# Shaping a nanobody against a DUF7674 protein

The surface this nanobody covers is made of helices and neighbouring loops, with aromatic side chains scattered among charged ones. It belongs to a DUF7674 domain-containing protein from Pseudomonadota.

Target: MQTNSAFYLAARARFPDFAEKADRKYFEYWDEQPRAEGAYGWFESAANALNAEMKREGDLAGCSEFFEFVDSIFASASEEVRRCIDVSFVENLFWQVPPAKAAAYWNKLPPQLQALYVGFHNRPPI

Starting nanobody: QVQLQESGGGLVQAGGSLRLSCAASGNTYSLNSMGWYRQAPGKEREFVAAILRFGYTRYADSVKGRFTISRDNAKNTVYLQMNSLKPEDTAVYYCASPFKGYWGQGTQVTVSS

Co-folded model of the target and the binder:
């Protein structure tokens, strides 16, 4: 995966229902529909959509599948895409999610992505 | 908690310029996207401009070419340079980190004709 635009398009193609939730958060932030040039900011919105899912304790399996997708991209991604995953997506996961609700989703987050989170926040969200 | 404080508003003649500043304080380590919104009396708040931590920017169509957003991450400050101001730019301008739910109290900008 070489560009954030390609990563964005792949995520939307594989997870259309989740992408719709992320698009709604993107619109709330930016007052427009997302486009490929906004891919970096879209993954911040994707993290927020997941945080909302965690707060309502919904769709653990779907969230886990999305985490596995992101993890599979990270290993061979360009520096641009790795930065997007690290800074736009992972740093923003679990924002204002109560630890008790975060625990199940944290346990499904692949170890490489957990390491990015702890590397920035200095502690897990649980 | 993060606190956002706007400054630089005021009264200016049409065609003039102003520079708004938004200083962030508190636990600012996780701020990523920052933006400016504005609200005129009797209208809904509308998006003006946004900047992400790595310098990606976006603008409302009504301000493109006239306004420039920038940030100084070392100072935790976001700026909005407003040029070629028009009476329709008159509003209270809010700094925000909308993803994190932080909003400033606003600064008044008044553009006289």
């Amino acid at each position: 995966m070489q560009t954030n635009s390609a990563f964005y398009l792949a995520a939307r193609a594989r997870f259309p229902d989740f992408a719709e939730k992320a698009d709604r958060k993107y619109f709330e932030y930016w007052d427009e529909q997302p486009r490929a040039e906004g891919a970096y900011g879209w993954f911040e919105s994707a993290a927020n959509a997941l945080n909302a899912e965690m707060k309502r304790e919904g769709d653990l399996a779907g969230c886990s599948e999305f985490f596995e997708f992101v993890d599979s991209i990270f290993a061979s991604a360009s520096e641009e895409v790795r930065r997007c995953i690290d800074v736009s997506f992972v740093e923003n996961l679990f924002w204002q999610v109560p630890p008790a609700k975060a625990a199940a989703y944290w346990n499904k987050l692949p170890p490489q992505l957990q390491a990015l989170y702890v590397g920035f926040h200095n502690r897990p969200p649980i | 908690q993060v606190q956002l404080q706007e400054s630089g508003g005021g009264l200016v003649q049409a065609g003039g310029s102003l520079r708004l500043s938004c200083a962030a304080s508190g636990n600012t380590y996780s701020l990523n996207s920052m933006g400016w919104y504005r609200q005129a009396p009797g209208k809904e708040r509308e998006f003006v401009a946004a900047i992400l931590r790595f310098g990606y920017t976006r603008y409302a169509d009504s301000v493109k070419g006239r306004f420039t957003i920038s940030r100084d991450n070392a100072k935790n400050t976001v700026y909005l340079q407003m040029n070629s101001l028009k009476p329709e730019d008159t509003a209270v301008y809010y700094c925000a980190s909308p993803f994190k739910g932080y909003w400033g109290q606003g600064t008044q900008v008044t553009v006289s004709s």

All structures and changes in binding here come from computation, not experiment. Numbering runs sequentially along each chain, without an antibody scheme. Each candidate mutates the template, the best design so far, and is compared with it.

## 1. S33D and F99G

Q: Binder Ser33 (CDR1) touches target Trp30 and hydrogen-bonds to Glu44. Binder Phe99 (CDR3) lies against target Tyr29, Glu44, Asn48 and Asn92. Would the S33D, F99G candidate outcompete the template?

A: No, it is predicted to lose badly, and no reliable pose emerges. Aspartate may repel target Glu44, while glycine removes a well-connected ring. Either could be responsible.

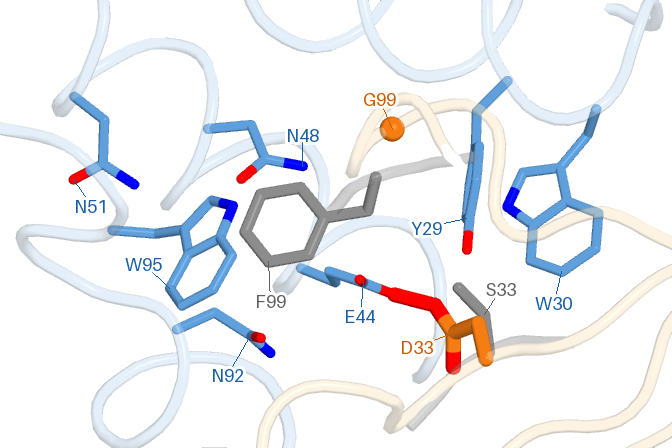
S33D and F99G near target Tyr29, Trp30 and Glu44, with old side chains gray, new ones orange and target residues blue. Throughout, dashed lines are the polar contacts of just the one model drawn; only those that persist from model to model count as bonds in the text.

## 2. R58Y

Q: Binder Arg58 (CDR2) rests on target Trp30 and forms a salt bridge with Glu32. Does the nanobody bind better with R58Y?

A: No, predicted binding is worse, and the pose is uncertain. Tyrosine cannot keep the salt bridge, and its rigid ring may fit poorly where a flexible chain lay.

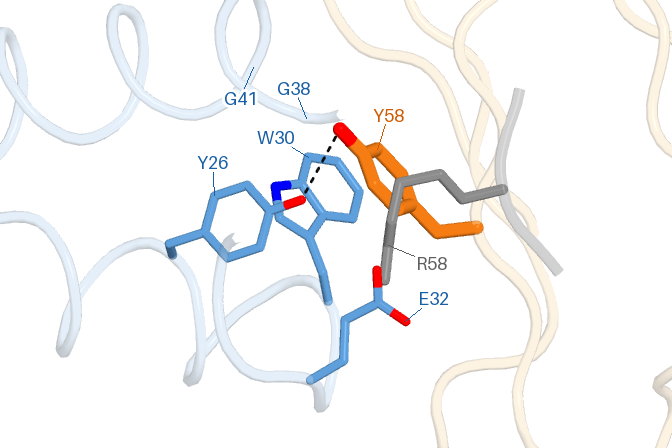
R58Y near target Trp30 and Glu32.

## 3. Y29L and L52R

Q: Binder Tyr29 (CDR1) touches target Phe120, and binder Leu52 (CDR2) sits against target Trp30 and Tyr40. How would Y29L with L52R change engagement?

A: Predicted engagement weakens sharply, with no dependable pose. Burying a charge between aromatic rings could be costly, though the mutations are not separated.

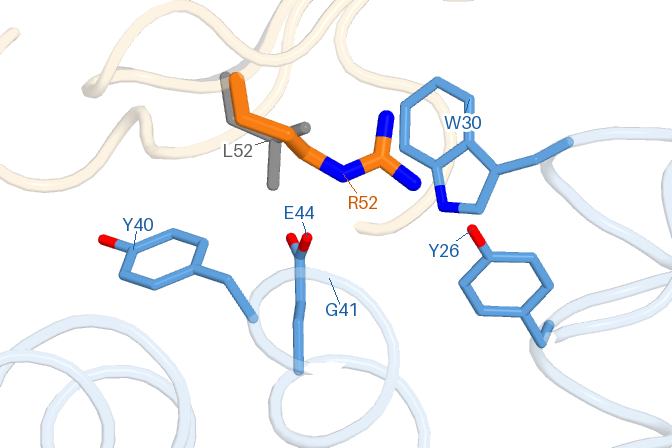
L52R near target Trp30 and Tyr40.

## 4. L52F and R58M

Q: Binder Leu52 and Arg58 both touch target Trp30, and also reach Tyr40 and Glu32, respectively. Do L52F and R58M make a weaker binder?

A: No, a stronger one in the prediction, and it becomes the template. Phe52 meets target Tyr40, Gly41 and Glu44, while Met58 stays on Trp30 without the salt bridge. A glycine leaves room on the target's surface that the larger ring may fill, but the pair shares the credit.

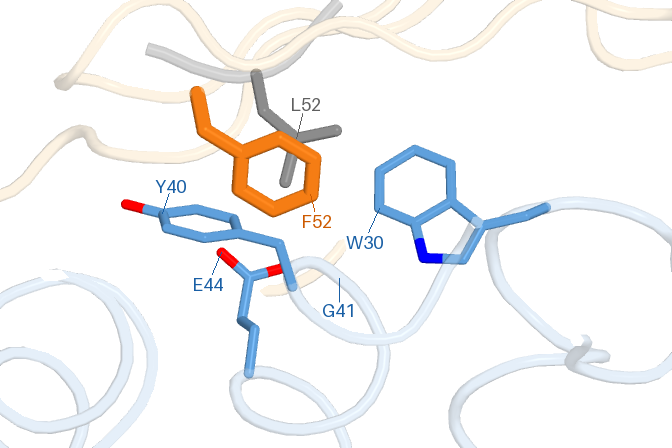
L52F near target Tyr40, Gly41 and Glu44.

## 5. S33M and Y56F

Q: Binder Ser33 hydrogen-bonds to target Glu44 beside Trp30. Binder Tyr56 (CDR2) touches target Tyr40 and hydrogen-bonds to Glu37's backbone. If only predicted improvements are kept, does S33M with Y56F qualify?

A: It doesn't; predicted binding goes down. Met33 only grazes target Trp30 and Glu44, and Phe56 rests on Glu37 and Gly38. Both hydroxyls and their hydrogen bonds are gone, and methionine may be too bulky here.

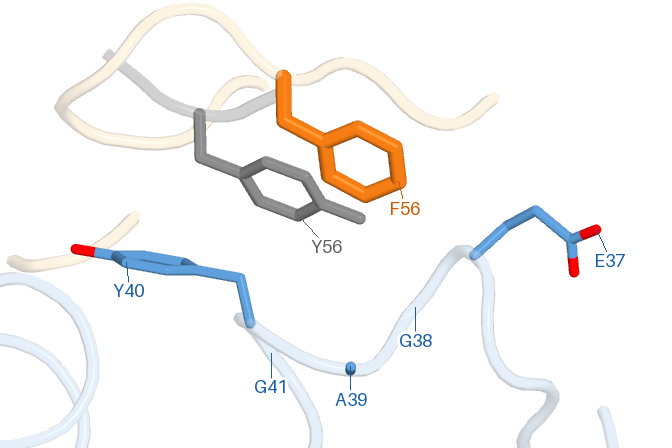
Y56F near target Glu37, Gly38 and Tyr40.

## 6. F52G and F99G

Q: Binder Phe52 covers target Tyr40, Gly41 and Glu44, while binder Phe99 spans target Tyr29, Glu44, Asn48, Asn92 and Trp95. Would F52G with F99G outcompete the template?

A: No, it is expected to fall far behind, and it finds no convincing pose. Removing both rings probably leaves gaps and loosens the loops.

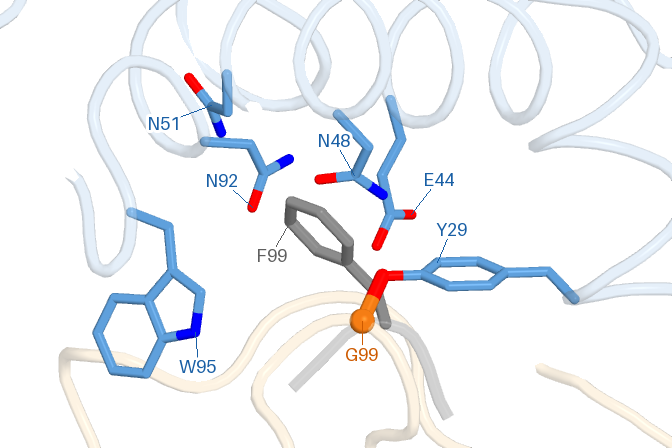
F99G near target Tyr29, Glu44, Asn48 and Trp95.

## 7. N32G and F99M

Q: Binder Asn32 (CDR1) hydrogen-bonds to the backbone of target Val87, and binder Phe99 reaches from target Tyr29 to Trp95. Is binding better with N32G and F99M?

A: Yes, it is predicted to be better, and both carry forward. Gly32 only brushes target Glu44. Met99 keeps the ring's partners except Trp95, which binder Tyr102 now touches. A flexible hydrophobic chain apparently suffices at 99, though either mutation could supply the gain.

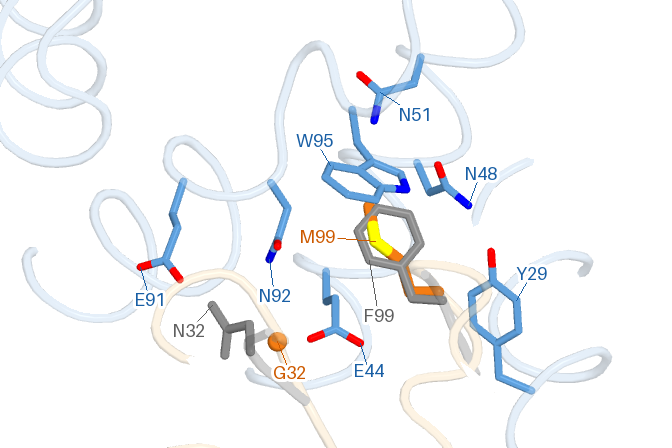
N32G and F99M near target Tyr29, Glu44, Asn48 and Asn92.

## 8. Y29F and Y56S

Q: Binder Tyr29 leans on target Phe120. Binder Tyr56 lies along target Glu37 and Gly38, hydrogen-bonding to Glu37's backbone. How would Y29F with Y56S change engagement?

A: It weakens computed engagement. Phe29 still meets target Phe120, but Ser56 makes no lasting contact, so the missing ring at 56 is the likelier cause.

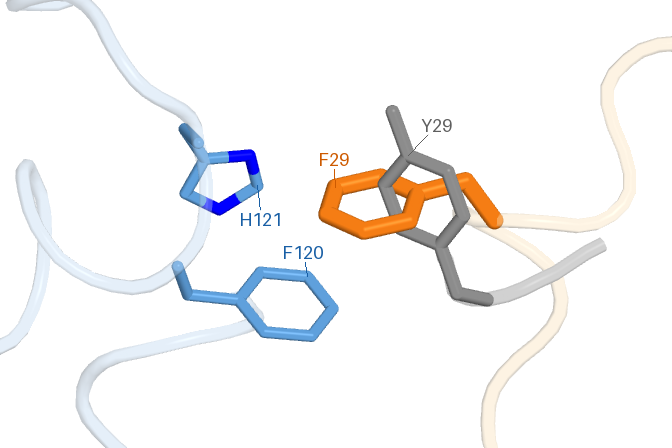
Y29F near target Phe120 and His121.

## 9. F54K and P98L

Q: Binder Phe54 (CDR2) nestles against target Tyr40, Arg83 and Val87, and binder Pro98 (CDR3) against target Tyr29 and Trp30. Do F54K and P98L make a weaker binder?

A: Yes, a much weaker one by prediction. Lys54 loses target Tyr40 and brings a positive charge beside Arg83. Leu98 loses target Trp30, as does binder Ser33. Charge repulsion and a reshaped CDR3 may both contribute.

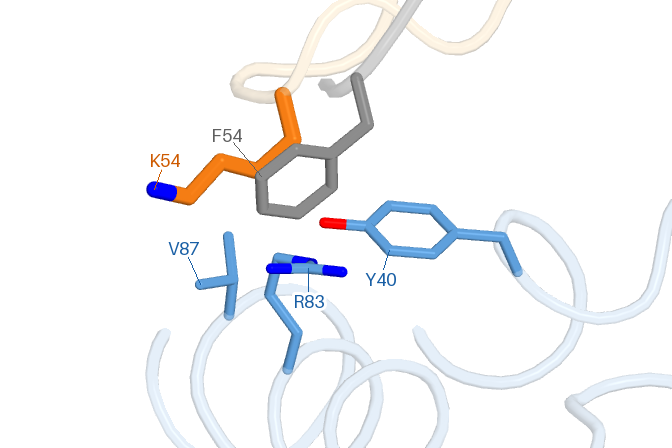
F54K near target Tyr40, Arg83 and Val87.

## 10. R53W and Y56L

Q: Binder Arg53 (CDR2) touches target Tyr40 and Val87 and forms a salt bridge with Glu91. Binder Tyr56 lines target Glu37 and Gly38. Does R53W with Y56L qualify as an improvement?

A: It doesn't; modelled binding drops. Trp53 keeps the packing but loses the salt bridge, and Leu56 trades the loop for target Tyr40. Either loss could matter.

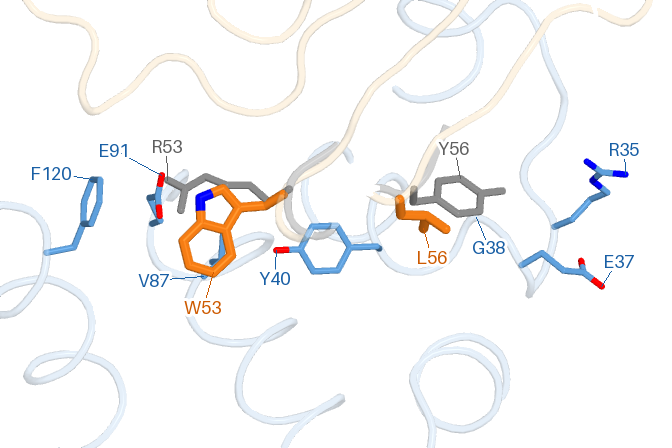
R53W and Y56L near target Glu37, Gly38, Tyr40 and Glu91.

## 11. Y56F

Q: Binder Tyr56 rests on target Glu37 and Gly38, with a hydrogen bond to Glu37's backbone. Would Y56F alone outcompete the template?

A: Plausibly not; they look evenly matched in the prediction, so Tyr56 stays. Phe56 keeps the packing without the hydrogen bond. The ring seems to matter more than its hydroxyl, which points to S33M as the likelier problem in candidate 5.

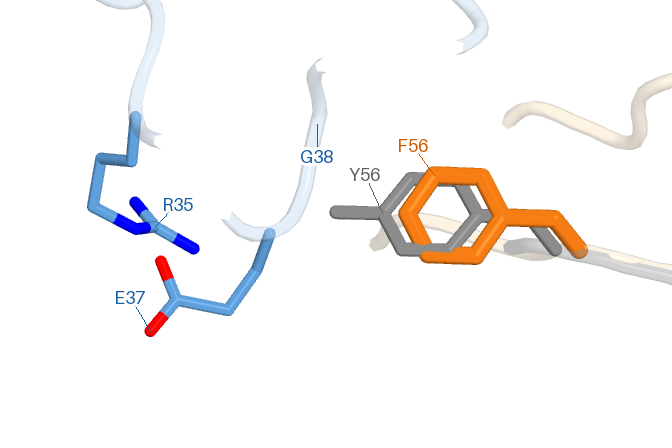
Y56F near target Arg35, Glu37 and Gly38.

## 12. R53K

Q: Binder Arg53 lies over target Tyr40 and Val87 and pairs with Glu91. Does the nanobody bind better with R53K?

A: Yes, predicted binding improves, and Lys53 joins the template. It keeps target Val87 and the Glu91 salt bridge but leaves Tyr40, while binder Ser30 gains target Phe120. The slimmer cation may fit more easily, though the contacts don't clearly explain the gain.

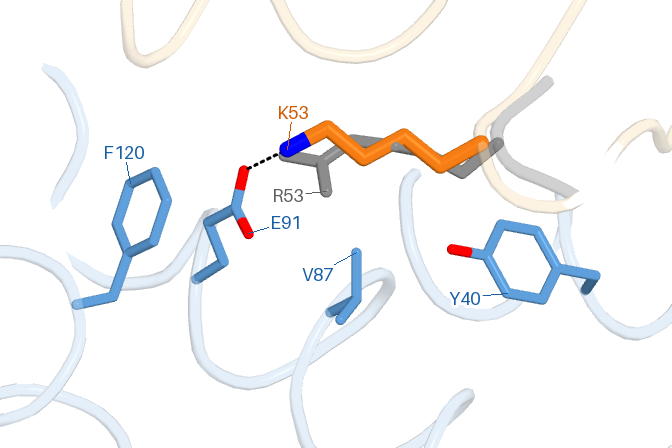
R53K near target Tyr40, Val87 and Glu91.

## 13. Y29R

Q: Binder Tyr29 touches target Phe120. How would Y29R change engagement?

A: Predicted engagement is essentially unchanged, so the template stands. Arg29 rests on target Phe120 and hydrogen-bonds to its backbone, while binder Ser30 loses its contact there. This position seems not to need a ring.

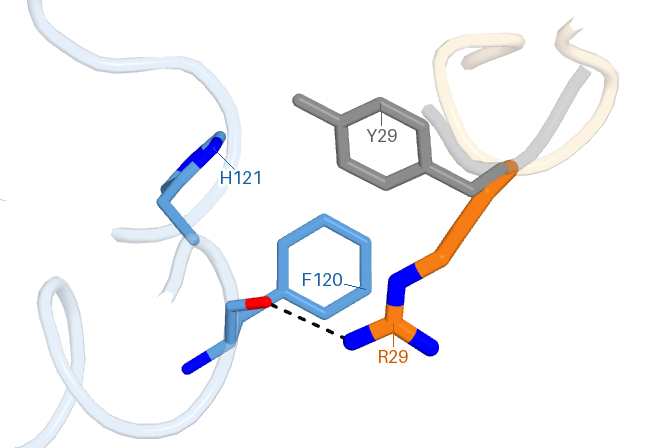
Y29R near target Phe120 and His121.

## 14. F52M

Q: Binder Phe52 now sits against target Trp30, Tyr40 and Gly41. Does F52M make a weaker binder?

A: Yes, weaker in the model. Met52 keeps target Trp30 and Gly41 but loses Tyr40. A broad, flat ring probably fills this aromatic site better than a thin chain.

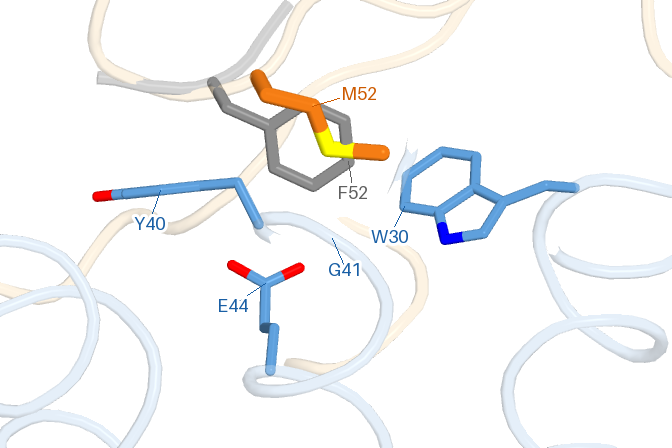
F52M near target Trp30, Tyr40 and Gly41.

## 15. Y29D and M99I

Q: Binder Tyr29 meets target Phe120, and binder Met99 touches target Tyr29, Glu44, Asn48 and Asn92. Does Y29D with M99I qualify as an improvement?

A: It qualifies; predicted binding goes up, and this is the new template. Asp29 still touches target Phe120. Ile99 packs against target Tyr29 and Glu44, and its backbone hydrogen-bonds to Asn48. Binder Phe52 also gains target Tyr26 and Gly38. Branched isoleucine may steady CDR3, but neither mutation is tested alone.

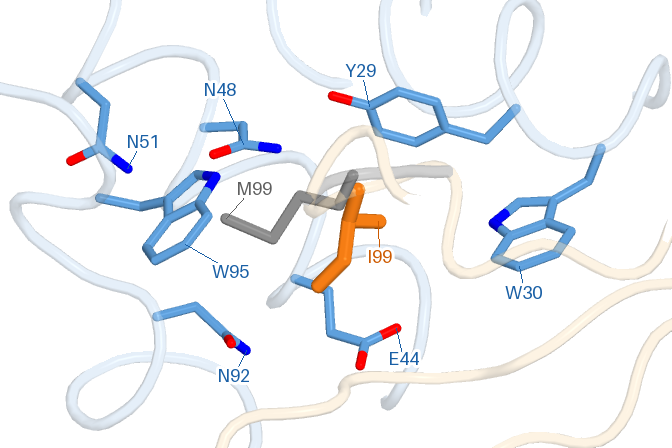
M99I near target Tyr29, Glu44 and Asn48.

## 16. F54L and Y56F

Q: Binder Phe54 contacts target Tyr40, Arg83 and Val87. Binder Tyr56 covers target Glu37 and Gly38 and now hydrogen-bonds to Arg35. Would F54L with Y56F outcompete the template?

A: No, it is predicted to lose. Leu54 no longer reaches target Val87, and Phe56 only skims the loop. Y56F was neutral earlier, which casts suspicion on F54L, although the hydroxyl may matter more with its new partner.

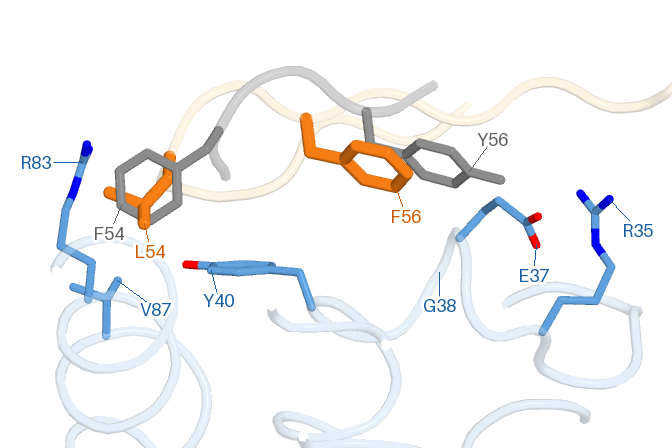
F54L and Y56F near target Arg35, Tyr40, Arg83 and Val87.

## 17. G35Q and Y56N

Q: Binder Gly35 (CDR1) lightly touches target Trp30, and binder Tyr56 engages target Arg35, Glu37 and Gly38. Is binding better with G35Q and Y56N?

A: No, it is predicted to be far worse, with no trustworthy pose. Glutamine may crowd target Trp30, while asparagine gives up the ring at 56.

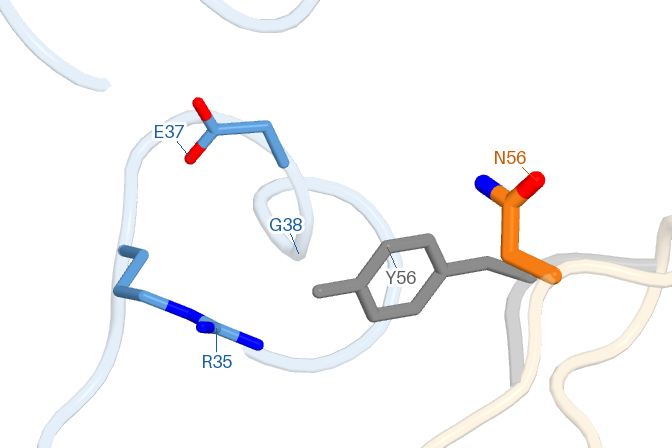
Y56N, laid onto the template's pose, near target Arg35, Glu37 and Gly38.

## What this target wants

The best design is candidate 15, carrying Y29D, N32G, L52F, R53K, R58M and F99I. It is predicted to bind far better than the start, with a confidently modelled interface.

Final nanobody: QVQLQESGGGLVQAGGSLRLSCAASGNTDSLGSMGWYRQAPGKEREFVAAIFKFGYTMYADSVKGRFTISRDNAKNTVYLQMNSLKPEDTAVYYCASPIKGYWGQGTQVTVSS

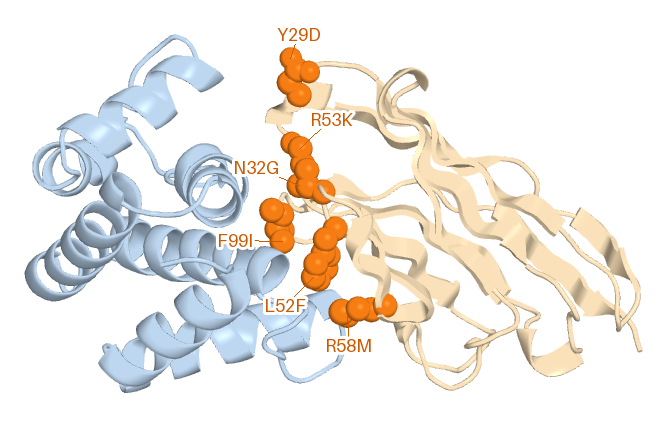
The whole final complex, target pale blue and binder pale orange, with side chains that differ from the start as orange spheres.

The predictions favor close packing around target Trp30, supplied by binder Ser33, Phe47, Ala50, Phe52, Met58 and Pro98. They favor rings at binder positions 52, 54 and 56, facing target Gly41, the Tyr40 and Val87 patch, and the Glu37 loop, respectively. At 99 they favor a hydrophobic side chain against target Tyr29, though it need not be aromatic.

The preferred polar partners are a small hydroxyl at binder 33 for target Glu44 and lysine at 53 for target Glu91. Binder Lys100 and Tyr102, never mutated, hold target Trp95. Binder position 29 tolerates either charge.

The predictions argue against tyrosine at binder 58 and methionine at 52. Less certainly, since these changes came in pairs, they discourage glycine at 52 or 99, positive charge at 52 or 54, acid or bulk at 33, and bulk at 35.